# An antibody Fv against a GOLD domain-containing protein from Paenibacillus

The target is a GOLD domain-containing protein from Paenibacillus sp. MY03, and the sequence used may be a single domain of it.

Target sequence: MLLMSGGAKNYFGELSFRKGETFKISVVSENDVELEIGILSITTEQVFSDIVKSGEGEFTITIPEAGEYRIYVSDKDEQSTNFVMKLSKAIEGPIV

Starting Fv sequence: VH: QVQLVESGGGVVQPGGSLRLSCAASGFIFENIDLHWVRQVPGKGLEWVAIIRLGSSHTYYADSVQGRFTISRDNSKKTLFLRMNSLRAEDTAVYYCAKISVRTLGIAYWGQGTLVTVSS VL: DIQMTQSPSTLSASVGDRVTITCRASQGIYNDLAWYQQKPGKAPKLLIYKASSLQSGVPSRFSGSGSGTEFTLTITSLQPEDFATYYCQQNGLKSTFGQGTKVEIK

Backbone model:
């Protein structure tokens, strides 16, 4: 469970996946803000994400390539907010 | 390979304006935090500004807040720094800089472009 | 804003020496600290990230340590190519660099 605010770093943690694994992020924010949530490939720098409107939603992906990834979050509104994330796989490394 | 090439430096009078450009290639431009960092010749590094990936969030050093604007054009793969109300202390080499997603440190730097603010 | 203070400002050393440079943050930054090397006329080069992790291609004689507010860069056997200026950087919401440590030949 991660508590984050708008304007924080956009990517954090490390996750190792095999090709074909399923991964899910669920988010709830304090405010009705637009968030882009997903993962970022460390190897290719590709972002895989969805836009979550109205402060609650989820992102699900079947991992396209084996490798290391980071959690990606972007606050698309100018309004700062706190949010909580639940991940279907534990992350490694520091959470900022 | 990542390449960053700054341009637009030159000599300008105090109170003047300049726009610096940074042409970028070798990475997915819009998916990465990008920085401007400056260095007065013979002096230390000073962080200037960041534009965050995937958002309109920008942050500035106190010394340039309100005078400088960082922006990007994703279709042209170009980072900009618009500098207004220039002062003598803004004289420096300006570097365009990119983080590594693996390290989150600034792993890629351009060659720099010199801005001289002089009467 | 977070201030980063390096010490010493200048350090004279000989090839083979062990060199230690200190960086202090004005408030806790956990391990969000990087070290850079810069030679005259060149852009900085990333050496250490996350306080203690070695960047790819950087010789193992470089190491970093510390967390919170106090951090150290160590070169265990100084080589001729290591005479340069070194900067620490915190990479939080707003980034800041230390003022630099010049390592000179004795």

The site combines strand residues, including Leu40, Glu45, Val47, Arg70, Tyr72 and Ser74, with loops around Gly7 to Tyr11, Ile42 to Thr44 and Lys76 to Ser80. All structures and binding outcomes here come from prediction rather than measurement.

Binder residues are marked HC for the heavy chain or LC for the light chain, and unmarked residues belong to the target. Numbering is sequential along each chain. Each step mutates the parent sequence, meaning the best design so far, and is judged against it.

## CDR-H1 and CDR-L3, near target Glu45 and Lys9

Step 1 is HC Asn31Val. This CDR-H1 asparagine hydrogen-bonds to the backbone of Glu45 and rests against Val47. With the mutation, the binder is predicted to grip the target far worse. No reliable pose emerges, so the new contacts are unknown. Valine has no side-chain hydrogen-bonding group, and losing the link to Glu45 is a plausible cause.

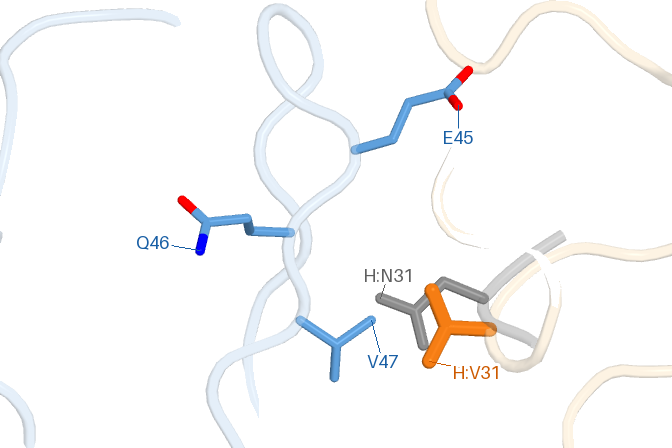
HC Asn31Val, laid onto the earlier pose near target Glu45, Gln46 and Val47, with the old side chain gray, the new one orange and target residues blue. Dashes in these pictures mark polar contacts in a single prediction; the description keeps to bonds found in a majority of the models.

Step 2, HC Ile32Leu, changes the next residue, which only grazes Glu45. After this mutation, the binder is expected to show parity in affinity with the parent sequence. Leucine lies more fully against Glu45, but exchanging hydrophobic side chains of equal size appears to matter little. The mutation is not kept.

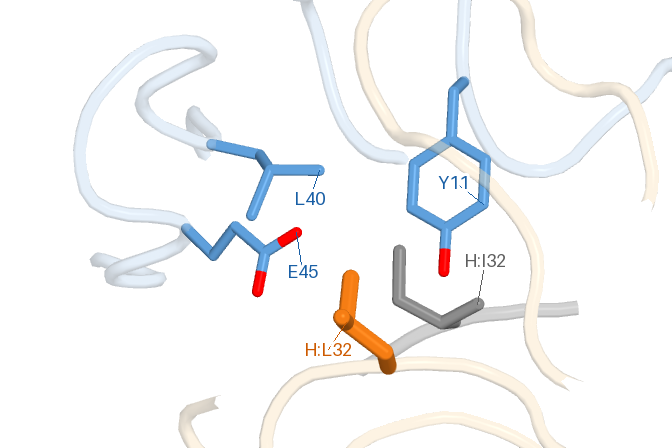
HC Ile32Leu with target Tyr11, Leu40 and Glu45.

Step 3, HC Asn31Trp, again replaces the asparagine that contacts the Glu45 backbone and Val47. If the binder undergoes this mutation, its complex with the target is predicted to form less readily. The pose is too uncertain to interpret. A bulky indole is probably a poor substitute for a small amide that reaches the target's backbone.

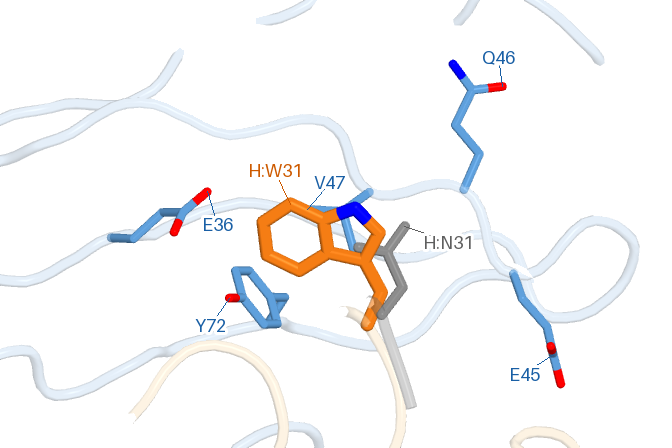
HC Asn31Trp with target Glu36, Glu45, Gln46, Val47 and Tyr72.

Step 4 is LC Gly92Trp, at a CDR-L3 glycine in marginal contact with Lys9. For the binder carrying it, the modelled association is on par with that of the parent sequence. Tryptophan also just brushes Lys9, so the position seems to have room for a ring but little for it to bind. Glycine stays.

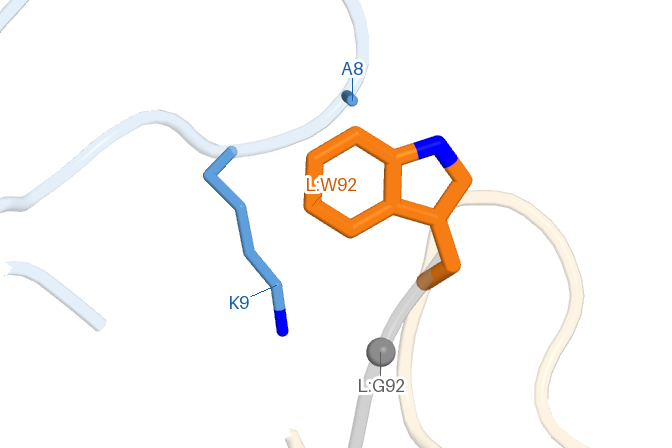
LC Gly92Trp with target Ala8 and Lys9.

Step 5, HC Ile32Lys, puts a positive charge where isoleucine skims Glu45. With this mutation, the binder is predicted to grip the target worse. Lysine packs against Glu45, forms a salt bridge with it and hydrogen-bonds to its backbone. Elsewhere, HC Ile28 leaves Gln46, and HC Asp33 loses its hydrogen bond to Tyr11 while gaining contact with Asn10. Disturbing the loop may cost more than the new charge pair returns, especially as HC Lys98 already pairs with Glu45 in the parent sequence.

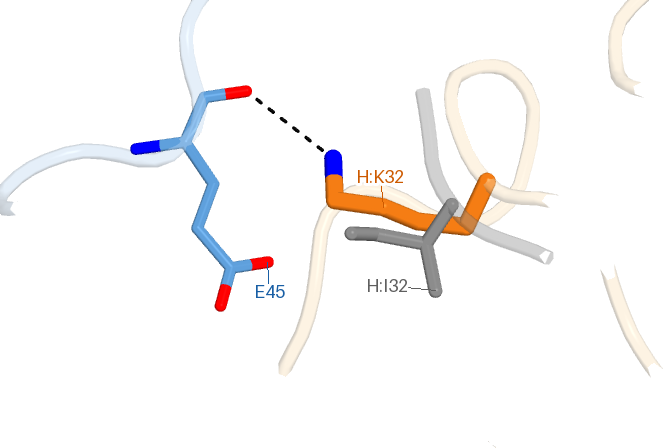
HC Ile32Lys with target Glu45.

## The target loop from Lys9 to Tyr11

Step 6 is HC Asp33Glu. The aspartate, in CDR-H1, lies against Tyr11 and hydrogen-bonds to it. After the mutation, the binder is predicted to gain affinity over the parent sequence. Glutamate hydrogen-bonds to the Asn10 backbone, packs against Asn10 and Tyr11, and bonds to Tyr11 through its own backbone. HC Asn31 also gains a backbone hydrogen bond to Tyr11, although HC Arg52 loses its bond to Ala8 and LC Lys50 leaves Pro94. The extra methylene probably helps CDR-H1 settle against this target loop. The variant becomes the parent sequence.

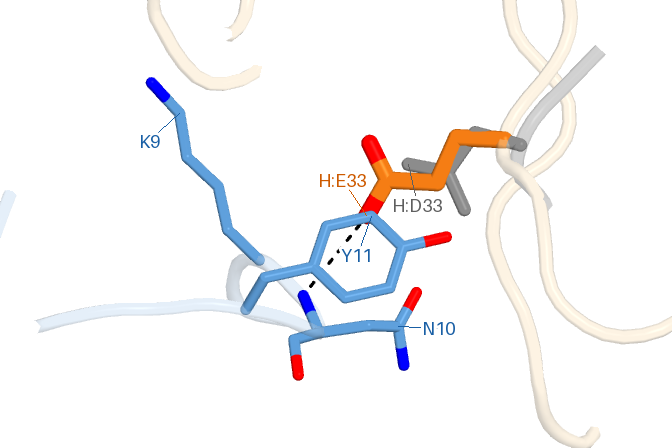
HC Asp33Glu with target Lys9, Asn10 and Tyr11.

Step 7, LC Asp32Asn, neutralizes a CDR-L1 residue that forms a salt bridge with Lys9. If the binder undergoes this mutation, the complex is expected to form as readily as before. The asparagine has only a faint contact with Val96, while HC Ile28 gains a backbone hydrogen bond to Glu45. Either the salt bridge contributes little or its loss is offset. Aspartate is retained.

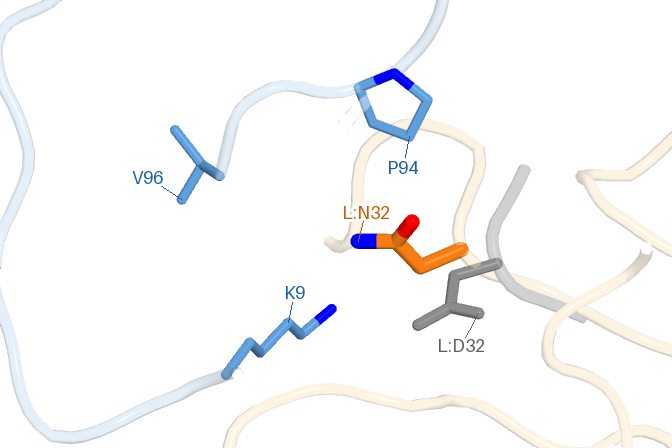
LC Asp32Asn with target Lys9, Pro94 and Val96.

Step 8 is HC Arg52Pro in CDR-H2, where the arginine now makes only light contact with Ala8, Lys9 and Asn10. For the binder carrying proline, the predicted association is disfavored relative to the parent sequence. The binder shifts on the target, leaving proline at the edge of Lys76. HC Glu33 gains a salt bridge with Lys9, but HC Asn31 loses its contacts with Tyr11, Glu45 and Val47. Arginine may help position the binder more than its light contacts suggest.

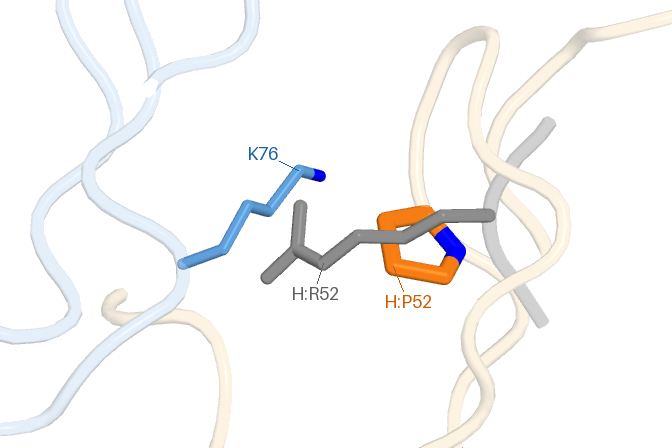
HC Arg52Pro near target Lys76, with the old binder laid onto the new pose.

## CDR-H3 and CDR-H2, near target Arg70 and Tyr72

Step 9, HC Leu104Ser, replaces a CDR-H3 leucine that rests against Arg70. With this mutation, the binder is predicted to grip the target far worse. The prediction settles on no dependable pose. Leucine can cover the aliphatic part of an arginine and may also support its own loop, and a small polar serine is probably unable to do either.

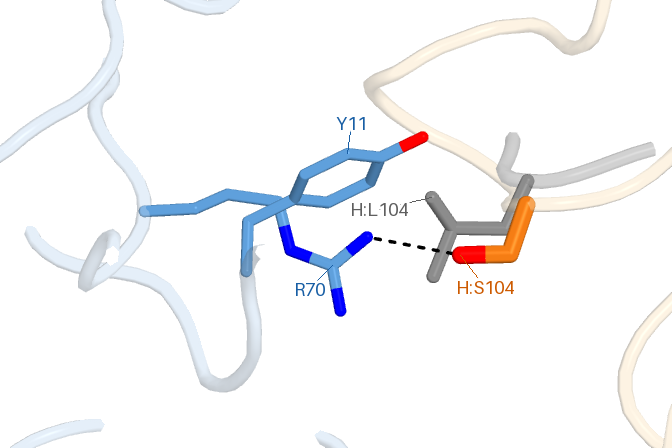
HC Leu104Ser with target Tyr11 and Arg70.

Step 10 is HC Leu53Met. This CDR-H2 leucine packs against Asn10, Tyr11 and Tyr72, and its backbone hydrogen-bonds to Asn10. After the mutation, the binder shows a computed loss in affinity relative to the parent sequence. Methionine touches the same residues but lacks the backbone bond. HC Asn31 and HC Glu33 lose their backbone bonds to Tyr11, although the HC Glu33 side chain gains one. The longer residue may hold the loops slightly away from their preferred position.

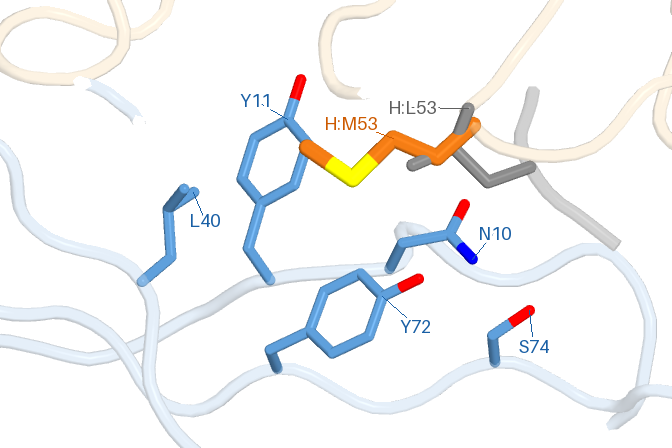
HC Leu53Met with target Asn10, Tyr11, Leu40, Tyr72 and Ser74.

Step 11, HC Leu53Gln, puts a polar amide in place of the same leucine against Asn10, Tyr11 and Tyr72. If the binder undergoes this mutation, the complex is predicted to form less readily. The pose moves, and glutamine makes only glancing contact with Glu36, Val47 and Tyr72. HC Ile28 leaves Gln46, and HC Asn31 leaves Tyr11 and Val47. Methionine and glutamine differ in polarity but are both long, which suggests that length is the problem.

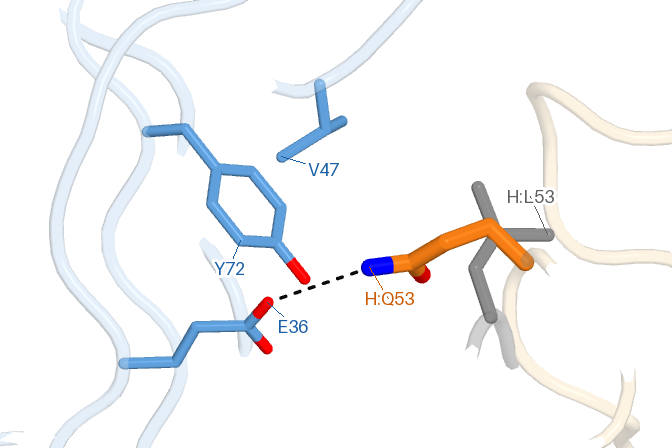
HC Leu53Gln near target Glu36, Val47 and Tyr72, with the old binder laid onto the new pose.

Step 12, HC Arg52Thr, shortens the arginine that brushes Ala8, Lys9 and Asn10. For this binder, the modelled association is disfavored relative to the parent sequence. In a shifted pose, threonine and HC Tyr59 hydrogen-bond to Lys76, and HC Glu33 pairs with Lys9. Meanwhile, HC Asn31 loses its bonds to Tyr11 and Glu45. As with proline, the new contacts seem not to repay the disruption of CDR-H1.

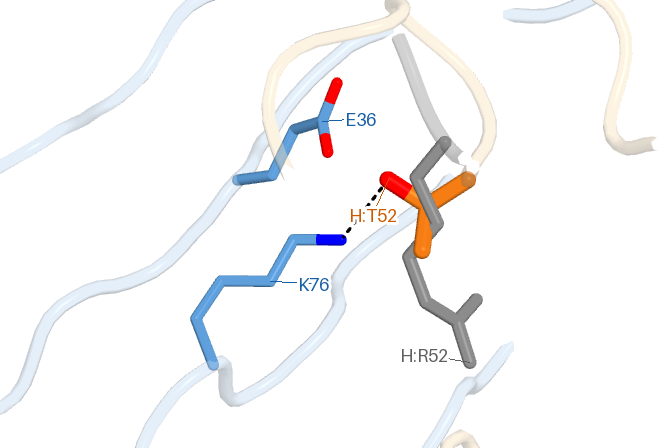
HC Arg52Thr near target Glu36 and Lys76, with the old binder laid onto the new pose.

Step 13 is HC Thr103Val, at a CDR-H3 residue that scarcely contacts Arg70. With this mutation, the binder is expected to grip the target worse. Valine makes no consistent target contact and the pose changes, with HC Asn31 losing its bonds to Tyr11 and Glu45 and HC Glu33 trading its backbone bond to Tyr11 for a salt bridge with Lys9. The threonine hydroxyl may help shape CDR-H3, but the residue's own contacts do not explain the result.

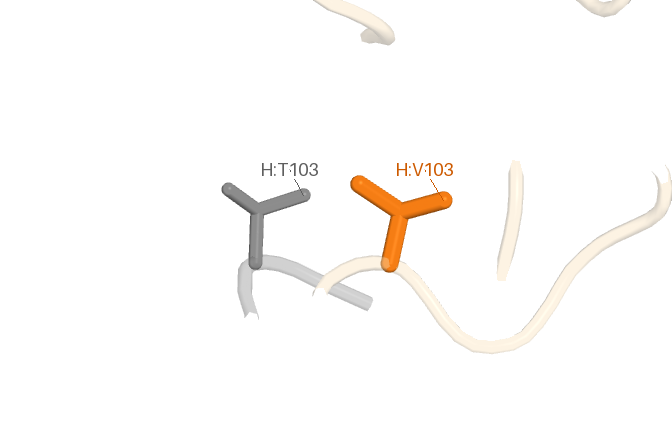
HC Thr103Val, with no target residue close enough to be drawn.

Step 14, HC Arg52Ser, returns to the arginine lying loosely along Ala8 to Asn10. After this mutation, the binder is predicted to lose affinity relative to the parent sequence. Serine hydrogen-bonds to Lys76 and HC Glu33 again pairs with Lys9. The backbone bonds from HC Asn31 and HC Glu33 to Tyr11 disappear, as does the packing of HC His57 against Asp75. Every replacement tried here disturbs CDR-H1, so the arginine's length or charge probably helps keep it in place.

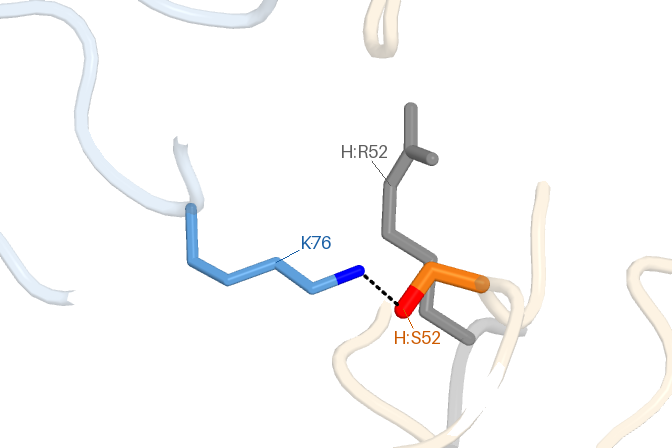
HC Arg52Ser with target Lys76.

## CDR-H1 and CDR-H2, around target Tyr11

Step 15 is HC Asn31Ile. In the current parent sequence, the asparagine bonds to Tyr11 through its backbone, bonds to the Glu45 backbone through its side chain and touches Val47. If the binder undergoes this mutation, the complex is predicted to form less readily. Isoleucine keeps the Tyr11 and Val47 contacts, and LC Lys50 gains a salt bridge with Glu14, but the Glu45 bond is gone. Together with valine and tryptophan, this points to the asparagine amide as the useful feature.

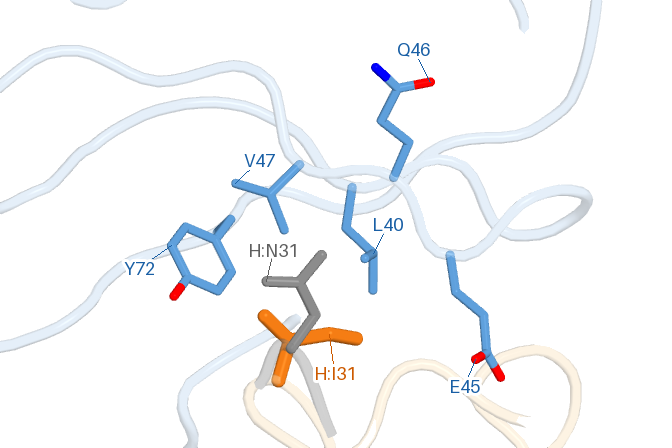
HC Asn31Ile with target Leu40, Glu45, Gln46, Val47 and Tyr72.

Step 16, HC Leu53Ser, replaces the leucine that packs against Asn10, Tyr11 and Tyr72 and makes a backbone bond to Asn10. For the binder carrying serine, the predicted association is strongly favored over that of the parent sequence. The hydroxyl hydrogen-bonds to Tyr72, and the serine backbone bonds to both Asn10 and Ser74. Further hydrogen bonds link the HC Gly54 backbone to Lys76, HC Arg52 to the Ala8 backbone and the HC Ile28 backbone to Glu45. A short polar side chain probably lets CDR-H2 seat more closely, which fits the losses with the longer methionine and glutamine. This variant becomes the parent sequence.

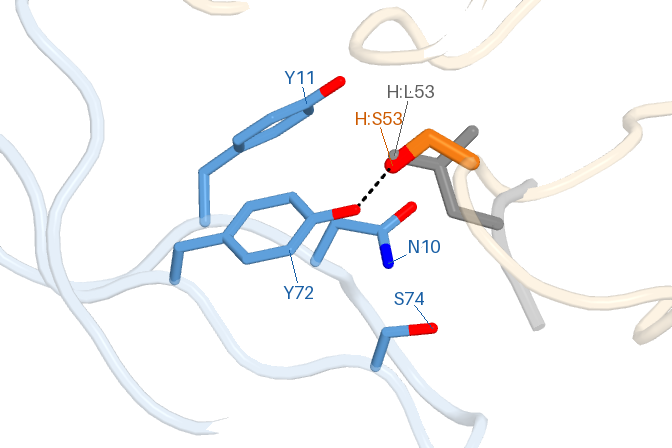
HC Leu53Ser with target Asn10, Tyr11, Tyr72 and Ser74.

Step 17, HC Glu33Asp, restores the starting residue in place of the glutamate that packs against and hydrogen-bonds to Asn10 and Tyr11. With this mutation, the binder is predicted to grip the target about the same. Aspartate hydrogen-bonds to both residues and keeps the backbone bond and packing with Tyr11. The earlier advantage of glutamate therefore seems to depend on context, fading once HC Ser53 is present. Glutamate is retained.

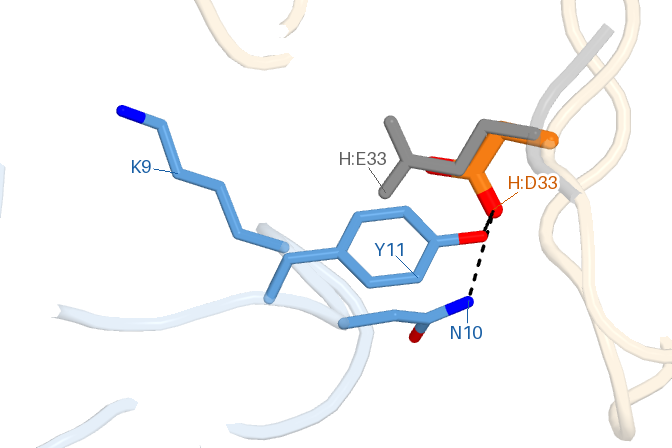
HC Glu33Asp with target Lys9, Asn10 and Tyr11.

## The resulting interface

The best design overall carries HC Asp33Glu + HC Leu53Ser. It is predicted to bind far better than the starting Fv, and its interface is modelled with confidence.

Final Fv sequence: VH: QVQLVESGGGVVQPGGSLRLSCAASGFIFENIELHWVRQVPGKGLEWVAIIRSGSSHTYYADSVQGRFTISRDNSKKTLFLRMNSLRAEDTAVYYCAKISVRTLGIAYWGQGTLVTVSS VL: DIQMTQSPSTLSASVGDRVTITCRASQGIYNDLAWYQQKPGKAPKLLIYKASSLQSGVPSRFSGSGSGTEFTLTITSLQPEDFATYYCQQNGLKSTFGQGTKVEIK

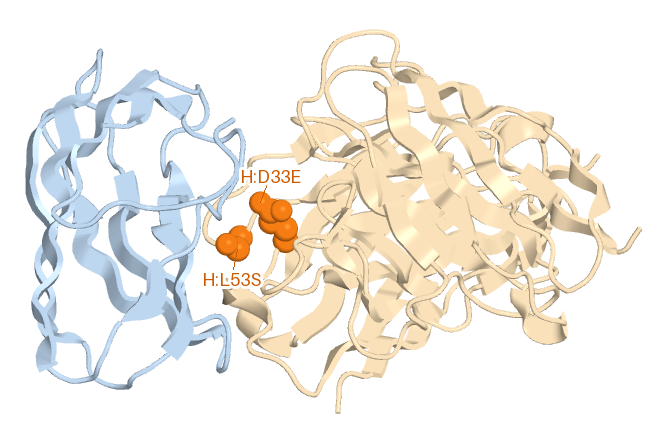
The final complex, with the target pale blue, the binder pale orange and the side chains of HC Asp33Glu + HC Leu53Ser as orange spheres.

The predictions favor a binder whose heavy-chain loops sit close around Asn10 and Tyr11 and make hydrogen bonds involving the backbone of either partner. They favor a small hydroxyl side chain at HC position 53, facing Tyr72, and asparagine at HC position 31, reaching the Glu45 backbone. Either acidic residue serves at HC position 33 alongside HC Ser53. Arginine is preferred at HC position 52, threonine at HC position 103 and hydrophobic leucine at HC position 104, against Arg70 and Tyr11.

HC Lys98 pairs with Glu45, HC Ile99 and HC Val101 cover Tyr11, HC Val101 and HC Arg102 make backbone bonds to Arg70, and HC His57 meets the loop around Asp75. These positions are untested, so their preferences remain open. LC positions 32 and 92 tolerate the mutations tried without a predicted gain.

The predictions argue against hydrophobic replacements for HC Asn31, lysine at HC position 32, long side chains at HC position 53 and shortening HC Arg52 or HC Leu104. New salt bridges to Glu45 or Lys9 repeatedly accompany weaker predicted binding when CDR-H1 loses hydrogen bonds to Tyr11, so the designs favored are those that preserve that network.